# Fitting an antibody to a charged, helical surface

How do you hold on to a protein surface where charged and oily side chains sit next to each other? Charges give up water reluctantly and need a partner in return, while hydrocarbon needs a cover of the right shape. That is the problem posed by this largely helical site on a DUF721 domain-containing protein from Candidatus Yanofskybacteria.

Here is the target: MFKSLNSRIAKKYGKIAKIQNTNIEIEKSFKSFMTEQFGPVAKNISCTVVYDNKANYAVFKFTNKTAANELSLRINELKRFLDKSGLKIGRIIIQ

And here is our starting antibody Fv: VH: EVQLVESGGGLVQPGKSLKLSCEASGFTVRYGEMHWVRQAPGRGLESVAYIRGSGGNIKYADAVKGRFTVSRDNAKNLLFLQMNILKSEDTAMYYCARWFFGLSYWGQGTMVTVSS VL: DIQMTQSPSSLPASLGDRVTINCQASQDGFIYFNWYQQKPGKAPKLLIYYNDNLADGVPSRFSGSGSGRDSSFTISSLESEDIGSYYCQQRSQDSTTFGPGTKLEIK

The predicted pose of the binder on its target:
């Protein structure tokens, strides 16, 4: 059975959109986690998330080393929080 | 201004129970990481337990596992330490402390003496 | 529990001396070190957090370092107000432990 070119293109765009949505979902859940751990001051912490779908790991990149240090103490809690949100991440890397 | 005030210390016989309280102001215990730290007279600091996050992740030192319980009342902004089956080696000044990039805030302590 | 050593246990020093206290945790891992000063009859005071960060209001003569299981704490030039006991503290994800302390005295 031969699939149309439009079907193959739509499937590829669907994969790209899913990867982008996963990053957005992880970032939203992470911001909620930070608020639950630190309260309102968490809004002042800048972090970007890059999710690798193949290897199932997320990299959390901070501009503030002290904030990265603090999160490194909470990796297991972060995994559990993400899991409750339906985001099953295999490895978490703090940079 | 962050303030921590411990209470509930006193003289108690071995095998008995005692409940310590810590009243917090200037922050919400629900969002914090709170520690109990003790110091026997003339001795060093010893971590007892901590609780962190809104989900209440609790860790205990080996010496107190199964005998001590940490809890909190978020509505009253209180932290508690329930101490059961007290032993003479539990005699110490008990501090409530808040973790905020290290133990940055400490109460003045409440003294617990376990003696016959 | 992670065991901690701290050396020396007692340190007599003269005003103006450079003072160094060392601390070691019993196992490797993702470990941070904090340092505290305690005056007699007072609660401890945080001086250094996460290996090498100076806490607010702490004089710049205090410094710290940490790598692996090891941490050092230094006073570059001892002042009379620095007398007291000093404690290192390890912090890992699921554990925190204080060192046994160092009593700093003026000769």
């Amino acid at each position: 059975m031969f699939k149309s070119l439009n079907s193959r293109i739509a499937k590829k765009y669907g994969k790209i959109a899913k990867i982008q949505n996963t990053n957005i979902e992880i970032e939203k859940s992470f911001k909620s986690f930070m608020t639950e751990q630190f309260g309102p001051v968490a809004k002042n912490i800048s972090c970007t998330v890059v999710y690798d779908n193949k290897a199932n790991y997320a990299v959390f990149k901070f501009t503030n080393k002290t904030a990265a240090n603090e999160l490194s103490l909470r990796i297991n809690e972060l995994k559990r929080f993400l899991d409750k949100s339906g985001l099953k991440i295999g490895r978490i890397i703090i940079q | 201004e962050v303030q921590l005030v411990e209470s509930g210390g006193g003289l108690v016989q071995p095998g008995k129970s005692l409940k310590l309280s810590c009243e917090a102001s200037g922050f919400t215990v629900r969002y914090g990481e709170m520690h109990w730290v003790r110091q026997a007279p003339g001795r060093g600091l010893e971590s007892v337990a901590y609780i962190r996050g809104s989900g209440g992740n609790i860790k205990y030192a080996d010496a107190v596992k199964g005998r001590f319980t940490v809890s909190r009342d978020n509505a009253k902004n209180l932290l508690f330490l329930q101490m059961n089956i007290l032993k003479s080696e539990d005699t110490a000044m008990y501090y409530c402390a808040r973790w905020f990039f290290g133990l940055s805030y400490w109460g003045q302590g409440t003294m617990v003496t376990v003696s016959s | 529990d992670i065991q901690m050593t701290q050396s020396p246990s007692s340190l007599p020093a003269s005003l103006g001396d450079r003072v160094t206290i060392n601390c070691q945790a019993s196992q490797d891992g993702f470990i941070y070190f904090n340092w505290y000063q305690q005056k007699p009859g007072k609660a401890p005071k945080l001086l250094i957090y996460y290996n090498d960060n100076l806490a607010d209001g702490v004089p710049s003569r205090f410094s710290g370092s940490g790598s692996g299981r090891d941490s050092s704490f230094t006073i570059s030039s001892l002042e009379s107000e620095d007398i007291g006991s000093y404690y290192c503290q390890q912090r890992s994800q699921d554990s925190t432990t204080f060192g046994p302390g160092t009593k700093l005295e003026i000769k």

Every structure and effect we discuss comes from computational prediction, and real binding could differ. Numbering runs sequentially along each chain, without a standard antibody scheme. Antibody residues are labelled heavy or light, and all others belong to the target.

At the outset, heavy Glu33 and heavy Arg52 form salt bridges with target Arg74 and Glu77, respectively. Heavy Phe101 rests against target Thr66 and Glu70, and several light-chain side chains gather around target Leu73. Each candidate is built from the best design so far and compared with it.

## 1. Heavy Ser54Arg

We begin with heavy Ser54Arg, in CDR-H2, and predicted affinity stays about the same. The serine lies against target Glu36. The arginine does too, with a hydrogen bond between the two backbones, but it forms no salt bridge. Putting opposite charges side by side does not guarantee that they pair. We keep the serine.

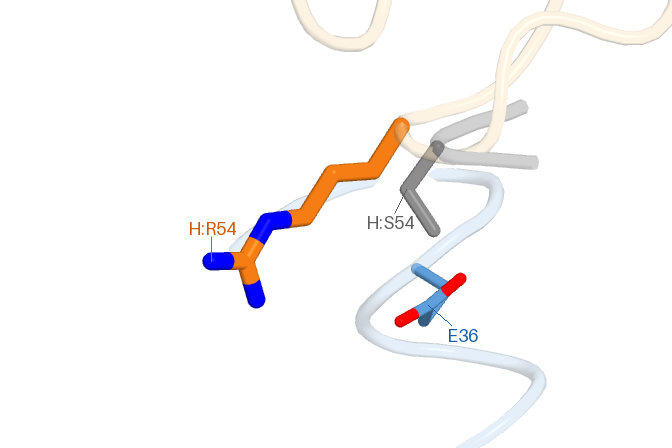
Heavy Ser54Arg beside target Glu36, with the old side chain in gray, the new one in orange and target residues in blue. Throughout, dashed lines are the polar contacts of just the one model drawn; the text counts only contacts that most of the models share.

## 2. Light Arg91Leu

Light Arg91Leu, in CDR-L3, is expected to enhance affinity. Both side chains touch target Leu73, but leucine offers hydrocarbon without bringing a charge along, which plausibly suits that oily neighbor. Nearby, light Gln93 gives up a hydrogen bond to target Asn76 and gains one to the backbone of Ser72, while light Asp94 picks up Asn76. This becomes the best design so far.

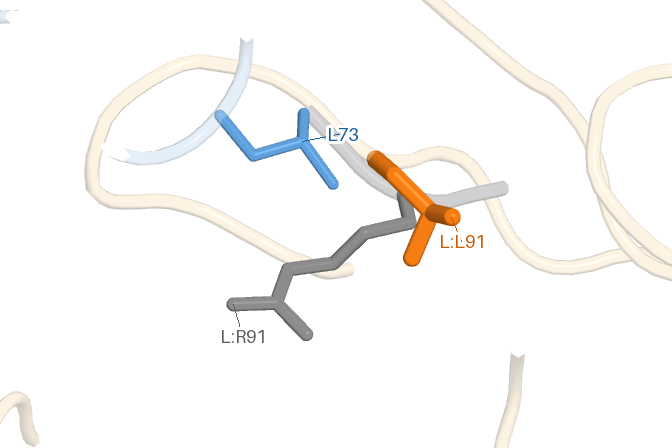
Light Arg91Leu next to target Leu73.

## 3. Heavy Gly32His, heavy Asn57Leu and light Ser92Leu

Now we combine heavy Gly32His, heavy Asn57Leu and light Ser92Leu, and predicted affinity decreases sharply. The antibody can no longer be placed reliably on the target. Beforehand, heavy Asn57 hydrogen-bonds to target Glu77, which a leucine side chain cannot do. Heavy Gly32 has no consistent contact and light Ser92 only grazes target Leu73, though larger residues could crowd either loop. We cannot single out a cause, and we drop all three.

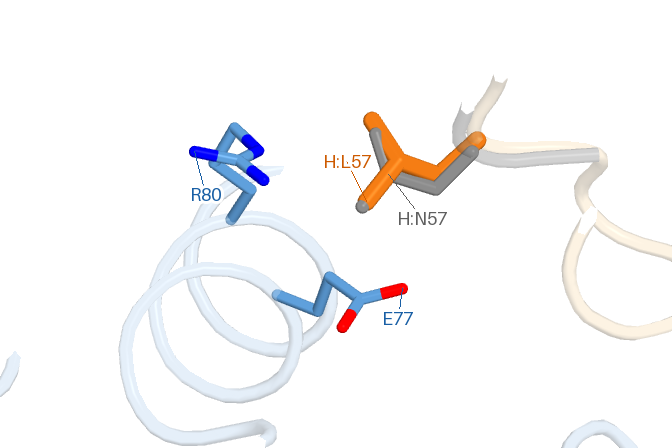
Heavy Asn57Leu with target Glu77 and Arg80.

## 4. Heavy Gly53Ala, heavy Phe101Ile and light Leu91Tyr

Together, heavy Gly53Ala, heavy Phe101Ile and light Leu91Tyr are expected to reduce affinity. The alanine makes fuller contact with target Gln37, and the tyrosine stays against Leu73. In CDR-H3, however, isoleucine reaches only target Thr66, where the phenyl ring also covers Glu70. Heavy Ser54 loses its hydrogen bonds to the backbone of target Glu36 as well. Reduced coverage may contribute, but the effects are entangled, and none of these changes is kept.

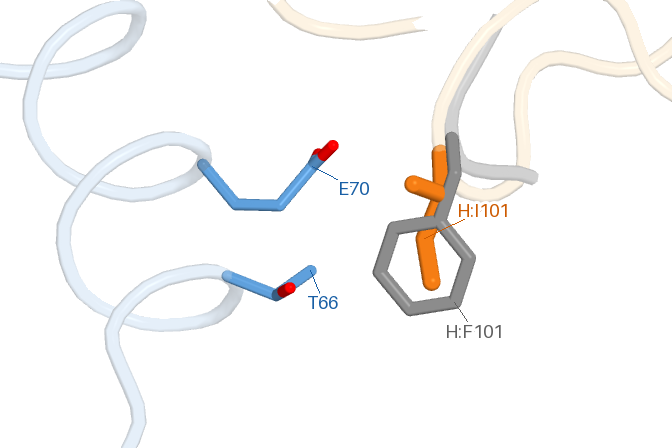
Heavy Phe101Ile with target Thr66 and Glu70.

## 5. Heavy Glu33Arg, light Tyr50Pro and light Ser92Pro

With heavy Glu33Arg, light Tyr50Pro and light Ser92Pro, predicted affinity decreases steeply, and no trustworthy binding arrangement emerges. Consider what we are giving up. The acid that pairs with target Arg74 becomes a like charge. The tyrosine that spans target Asn69, Glu70 and Leu73, hydrogen-bonding to Glu70, loses its aromatic ring and hydroxyl. Both prolines also constrain loop backbones. Any of these could be responsible, so we leave the set behind.

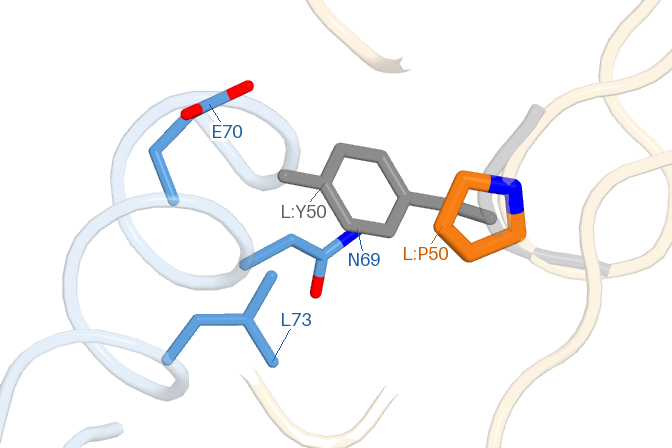
Light Tyr50Pro with target Asn69, Glu70 and Leu73, the variant superimposed on the earlier design's pose.

## 6. Light Leu91Tyr

Taken alone, light Leu91Tyr is expected to reduce affinity. Tyrosine still meets target Leu73, but light Gln93 loses hydrogen bonds to the backbone of Ser72 and Ile75, and heavy Ser54 loses one to the backbone of Glu36. Some new packing elsewhere apparently fails to compensate. Since leucine outperforms both arginine and tyrosine, this position seems to prefer a compact, nonpolar side chain. Leucine stays.

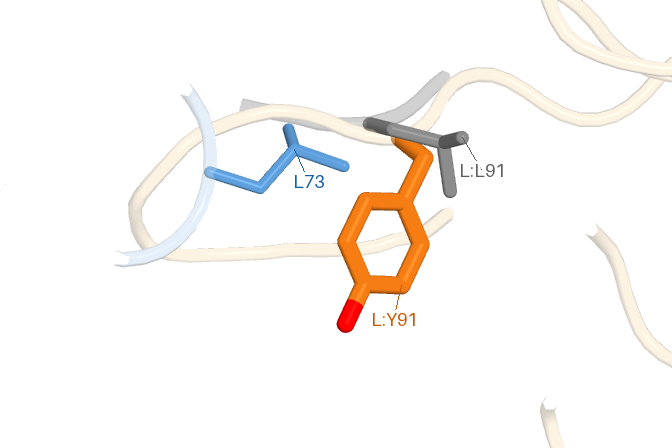
Light Leu91Tyr against target Leu73.

## 7. Heavy Glu33Trp

Next comes heavy Glu33Trp, in CDR-H1, and the decrease in predicted affinity is large. We lose the salt bridge to target Arg74, and the modelled complex becomes too uncertain to read. Tryptophan both removes the charge and adds bulk, so either may matter. Together with the earlier arginine candidate, this suggests that the position needs its acid, and we retain it.

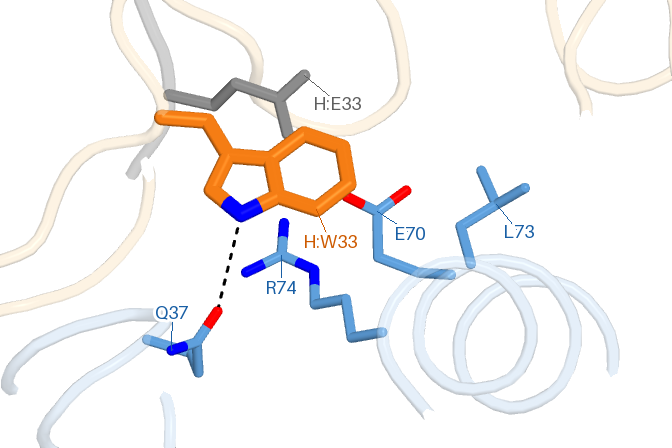
Heavy Glu33Trp among target Gln37, Glu70, Leu73 and Arg74.

## 8. Heavy Arg52Ser

Predicted affinity decreases with heavy Arg52Ser, in CDR-H2. The arginine pairs with target Glu77, hydrogen-bonds to the backbone of Leu73 and lies along Arg74, despite their like charges. Serine is short and neutral, and with it the antibody's placement becomes doubtful. We can infer that arginine's interactions outweigh the nearby repulsion, and it remains.

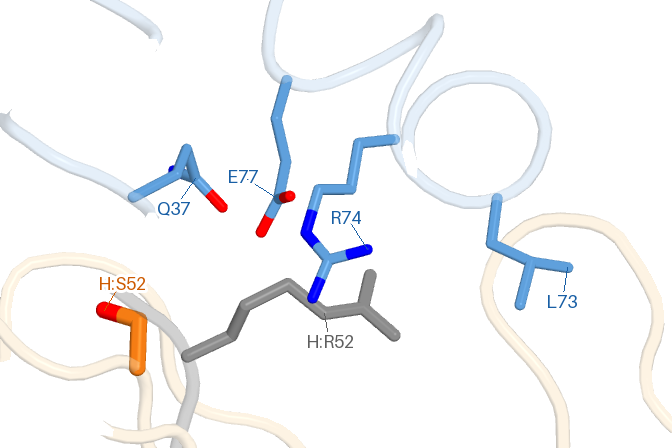
Heavy Arg52Ser with target Gln37, Leu73, Arg74 and Glu77, the variant overlaid on the earlier design's pose.

## 9. Heavy Gly55Arg, heavy Trp99Ser and light Tyr32Leu

This candidate carries heavy Gly55Arg, heavy Trp99Ser and light Tyr32Leu, and predicted affinity increases. Where glycine only skims target Glu36, arginine lies against it and forms a salt bridge and a backbone hydrogen bond, although it also approaches the positive Lys84.

The other changes surrender hydrogen bonds, from heavy Trp99 to target Glu70 and from light Tyr32 to target Asn69. The serine makes no lasting contact, while the leucine keeps touching Asn69 and Leu73, and light Phe30 joins it at Leu73. The salt bridge is an appealing explanation, but we cannot divide the credit. All three changes enter the best design so far.

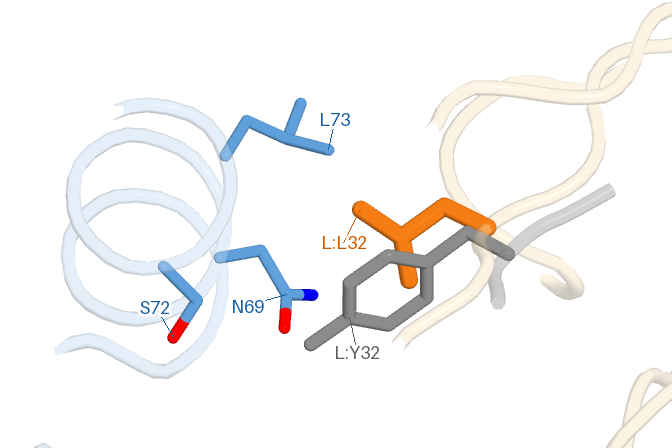
Light Tyr32Leu with target Asn69, Ser72 and Leu73.

## 10. Heavy Phe101Tyr

Heavy Phe101Tyr adds just a hydroxyl, yet it is expected to reduce affinity greatly. The phenylalanine sits against target Thr66 and Glu70, whereas the tyrosine version has no dependable position on the target. Perhaps the ring fits too snugly to admit an extra atom, or the hydroxyl would be buried without a partner. We stay with phenylalanine.

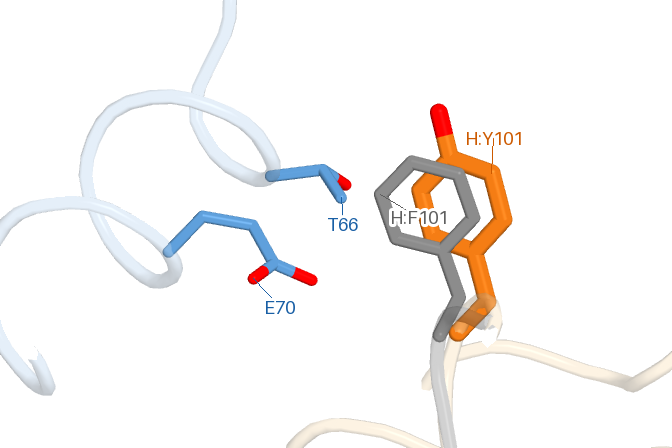
Heavy Phe101Tyr near target Thr66 and Glu70, the variant placed on the earlier design's pose.

## 11. Light Gln93Tyr

For light Gln93Tyr, in CDR-L3, predicted affinity is essentially unchanged. Glutamine touches target Leu73 and hydrogen-bonds to Asn76, while tyrosine leans on Ser72 and Ile75 instead. That looks like an even trade of one set of contacts for another, so glutamine stays.

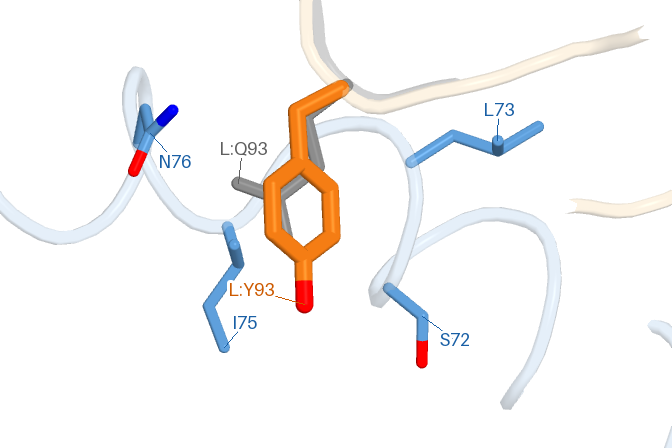
Light Gln93Tyr with target Ser72, Leu73, Ile75 and Asn76.

## 12. Light Ser92Met

One position back, light Ser92Met is expected to have little effect on affinity. Methionine, like serine, merely brushes target Leu73, although neighboring light Gln93 gains packing and a backbone hydrogen bond at target Ile75. Extra hydrocarbon seems to earn little when it hardly reaches the target. We do not adopt it.

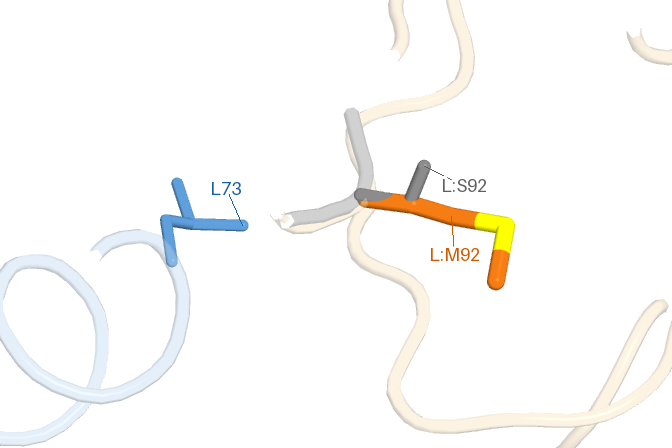
Light Ser92Met near target Leu73.

## 13. Light Leu32Phe

In CDR-L1 we try light Leu32Phe, and predicted affinity decreases. Both residues contact target Asn69 and Leu73. Elsewhere, light Gln93 swaps its hydrogen bond to target Asn76 for one to the backbone of Ser72, and heavy Gly32 gains a backbone bond with target Gln37. These contacts do not clearly explain the loss. Leucine may simply fit better than a flat ring, and we keep it.

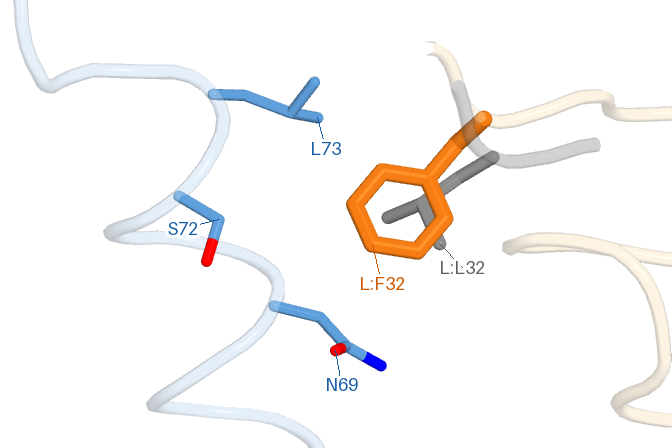
Light Leu32Phe with target Asn69, Ser72 and Leu73.

## 14. Heavy Asn57Gln

Lengthening a CDR-H2 amide with heavy Asn57Gln leaves predicted affinity about level. Asparagine hydrogen-bonds to target Glu77. Glutamine still touches that residue but directs its hydrogen bond to target Gln37. The partners appear interchangeable, and the asparagine remains.

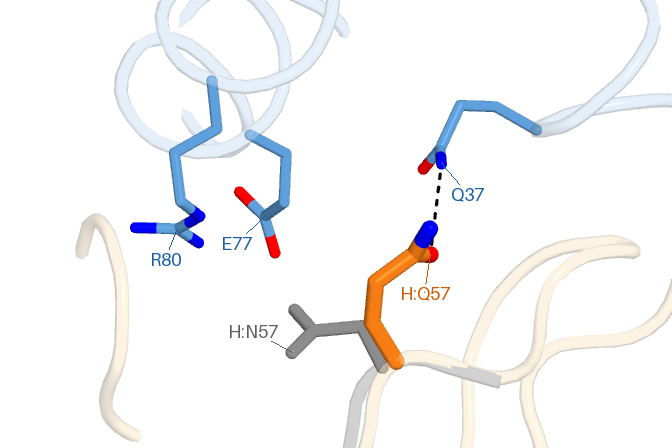
Heavy Asn57Gln with target Gln37, Glu77 and Arg80.

## 15. Heavy Leu103Arg

Heavy Leu103Arg, in CDR-H3, is expected to enhance affinity substantially. The leucine has no persistent target contact, and the arginine only just reaches target Thr66, so direct contact hardly accounts for the result.

Look elsewhere, though. Heavy Tyr31 now lies against target Glu36 and Gln37, and heavy Gly32 bonds backbone to backbone with Gln37. Meanwhile, light Gln93 and light Asp94 lose hydrogen bonds to target Asn76, and heavy Asn57 loses its packing against Glu77. The change may act indirectly, by adjusting how the antibody sits. This is now the best design so far.

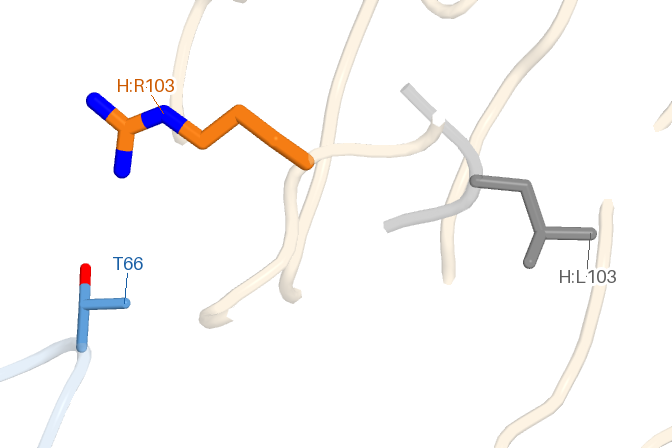
Heavy Leu103Arg near target Thr66, with the old binder superimposed on the new pose.

## 16. Heavy Asn57Lys

With heavy Asn57Lys, predicted affinity holds roughly steady. Lysine replaces the hydrogen bond to target Glu77 with a salt bridge, but it also comes close to target Arg80. Attraction and repulsion may cancel, and we keep asparagine.

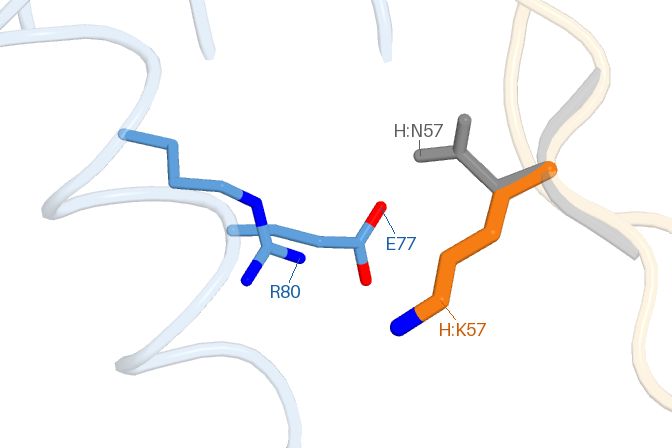
Heavy Asn57Lys with target Glu77 and Arg80.

## 17. Heavy Asn57Thr

Heavy Asn57Thr brings no appreciable shift in predicted affinity. Threonine preserves the hydrogen bond to target Glu77, and heavy Arg55 gains contact with target Phe81. This position evidently accepts several polar side chains without preferring one, so the change is not carried forward.

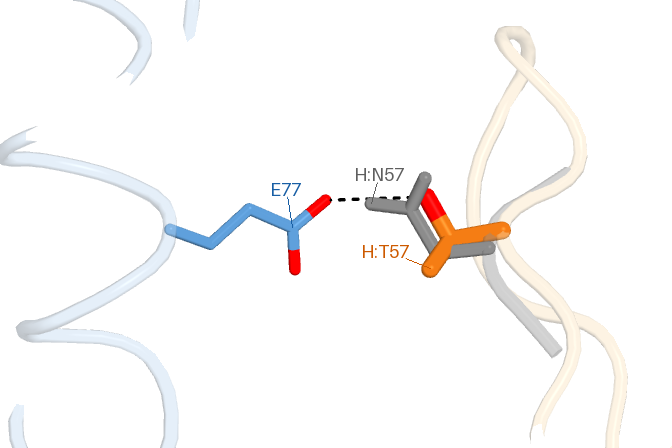
Heavy Asn57Thr beside target Glu77.

## What this target asks of a binder

The best design overall is candidate 15, which combines heavy Gly55Arg, Trp99Ser and Leu103Arg with light Tyr32Leu and Arg91Leu. Its predicted affinity is far above that of the start, and its interface is modelled with confidence.

Here is its sequence: VH: EVQLVESGGGLVQPGKSLKLSCEASGFTVRYGEMHWVRQAPGRGLESVAYIRGSRGNIKYADAVKGRFTVSRDNAKNLLFLQMNILKSEDTAMYYCARSFFGRSYWGQGTMVTVSS VL: DIQMTQSPSSLPASLGDRVTINCQASQDGFILFNWYQQKPGKAPKLLIYYNDNLADGVPSRFSGSGSGRDSSFTISSLESEDIGSYYCQQLSQDSTTFGPGTKLEIK

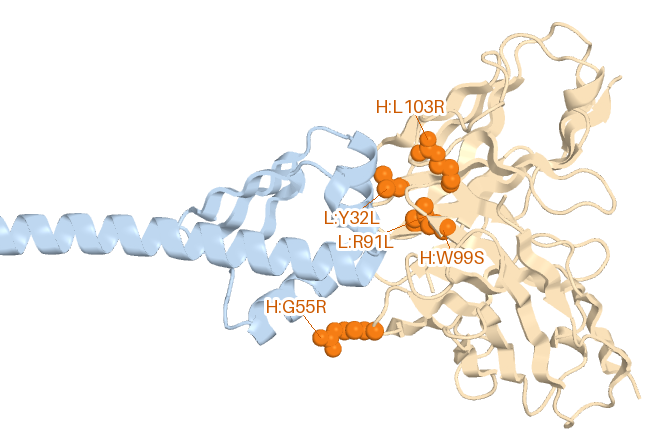
The whole final complex, with the target in pale blue, the binder in pale orange and side chains that differ from the start as orange spheres.

The predictions favor matched charges on the heavy chain: an acid at heavy 33 for target Arg74, and arginine at heavy 52 for target Glu77. Arginine at heavy 55 pairs with target Glu36, though its benefit is never tested alone. Arginine at heavy 103 is strongly favored, apparently for indirect reasons.

They also favor a well-fitted nonpolar cover. Leucines at light 32 and 91 meet target Leu73, alongside light Phe30 and light Tyr50, which also hydrogen-bonds to target Glu70. Heavy 101 calls for phenylalanine, which in the final model contacts target Phe38, Ile45, Thr66, Ala67 and Glu70. Heavy Tyr31 covers the target from Glu36 to Gly39, while heavy 54 and 57 and light 92 and 93 leave some room for variation.

What the predictions discourage is replacing the charged residues at heavy 33 and 52, adding a hydroxyl at heavy 101, or exchanging the leucines at light 32 and 91 for aromatic rings.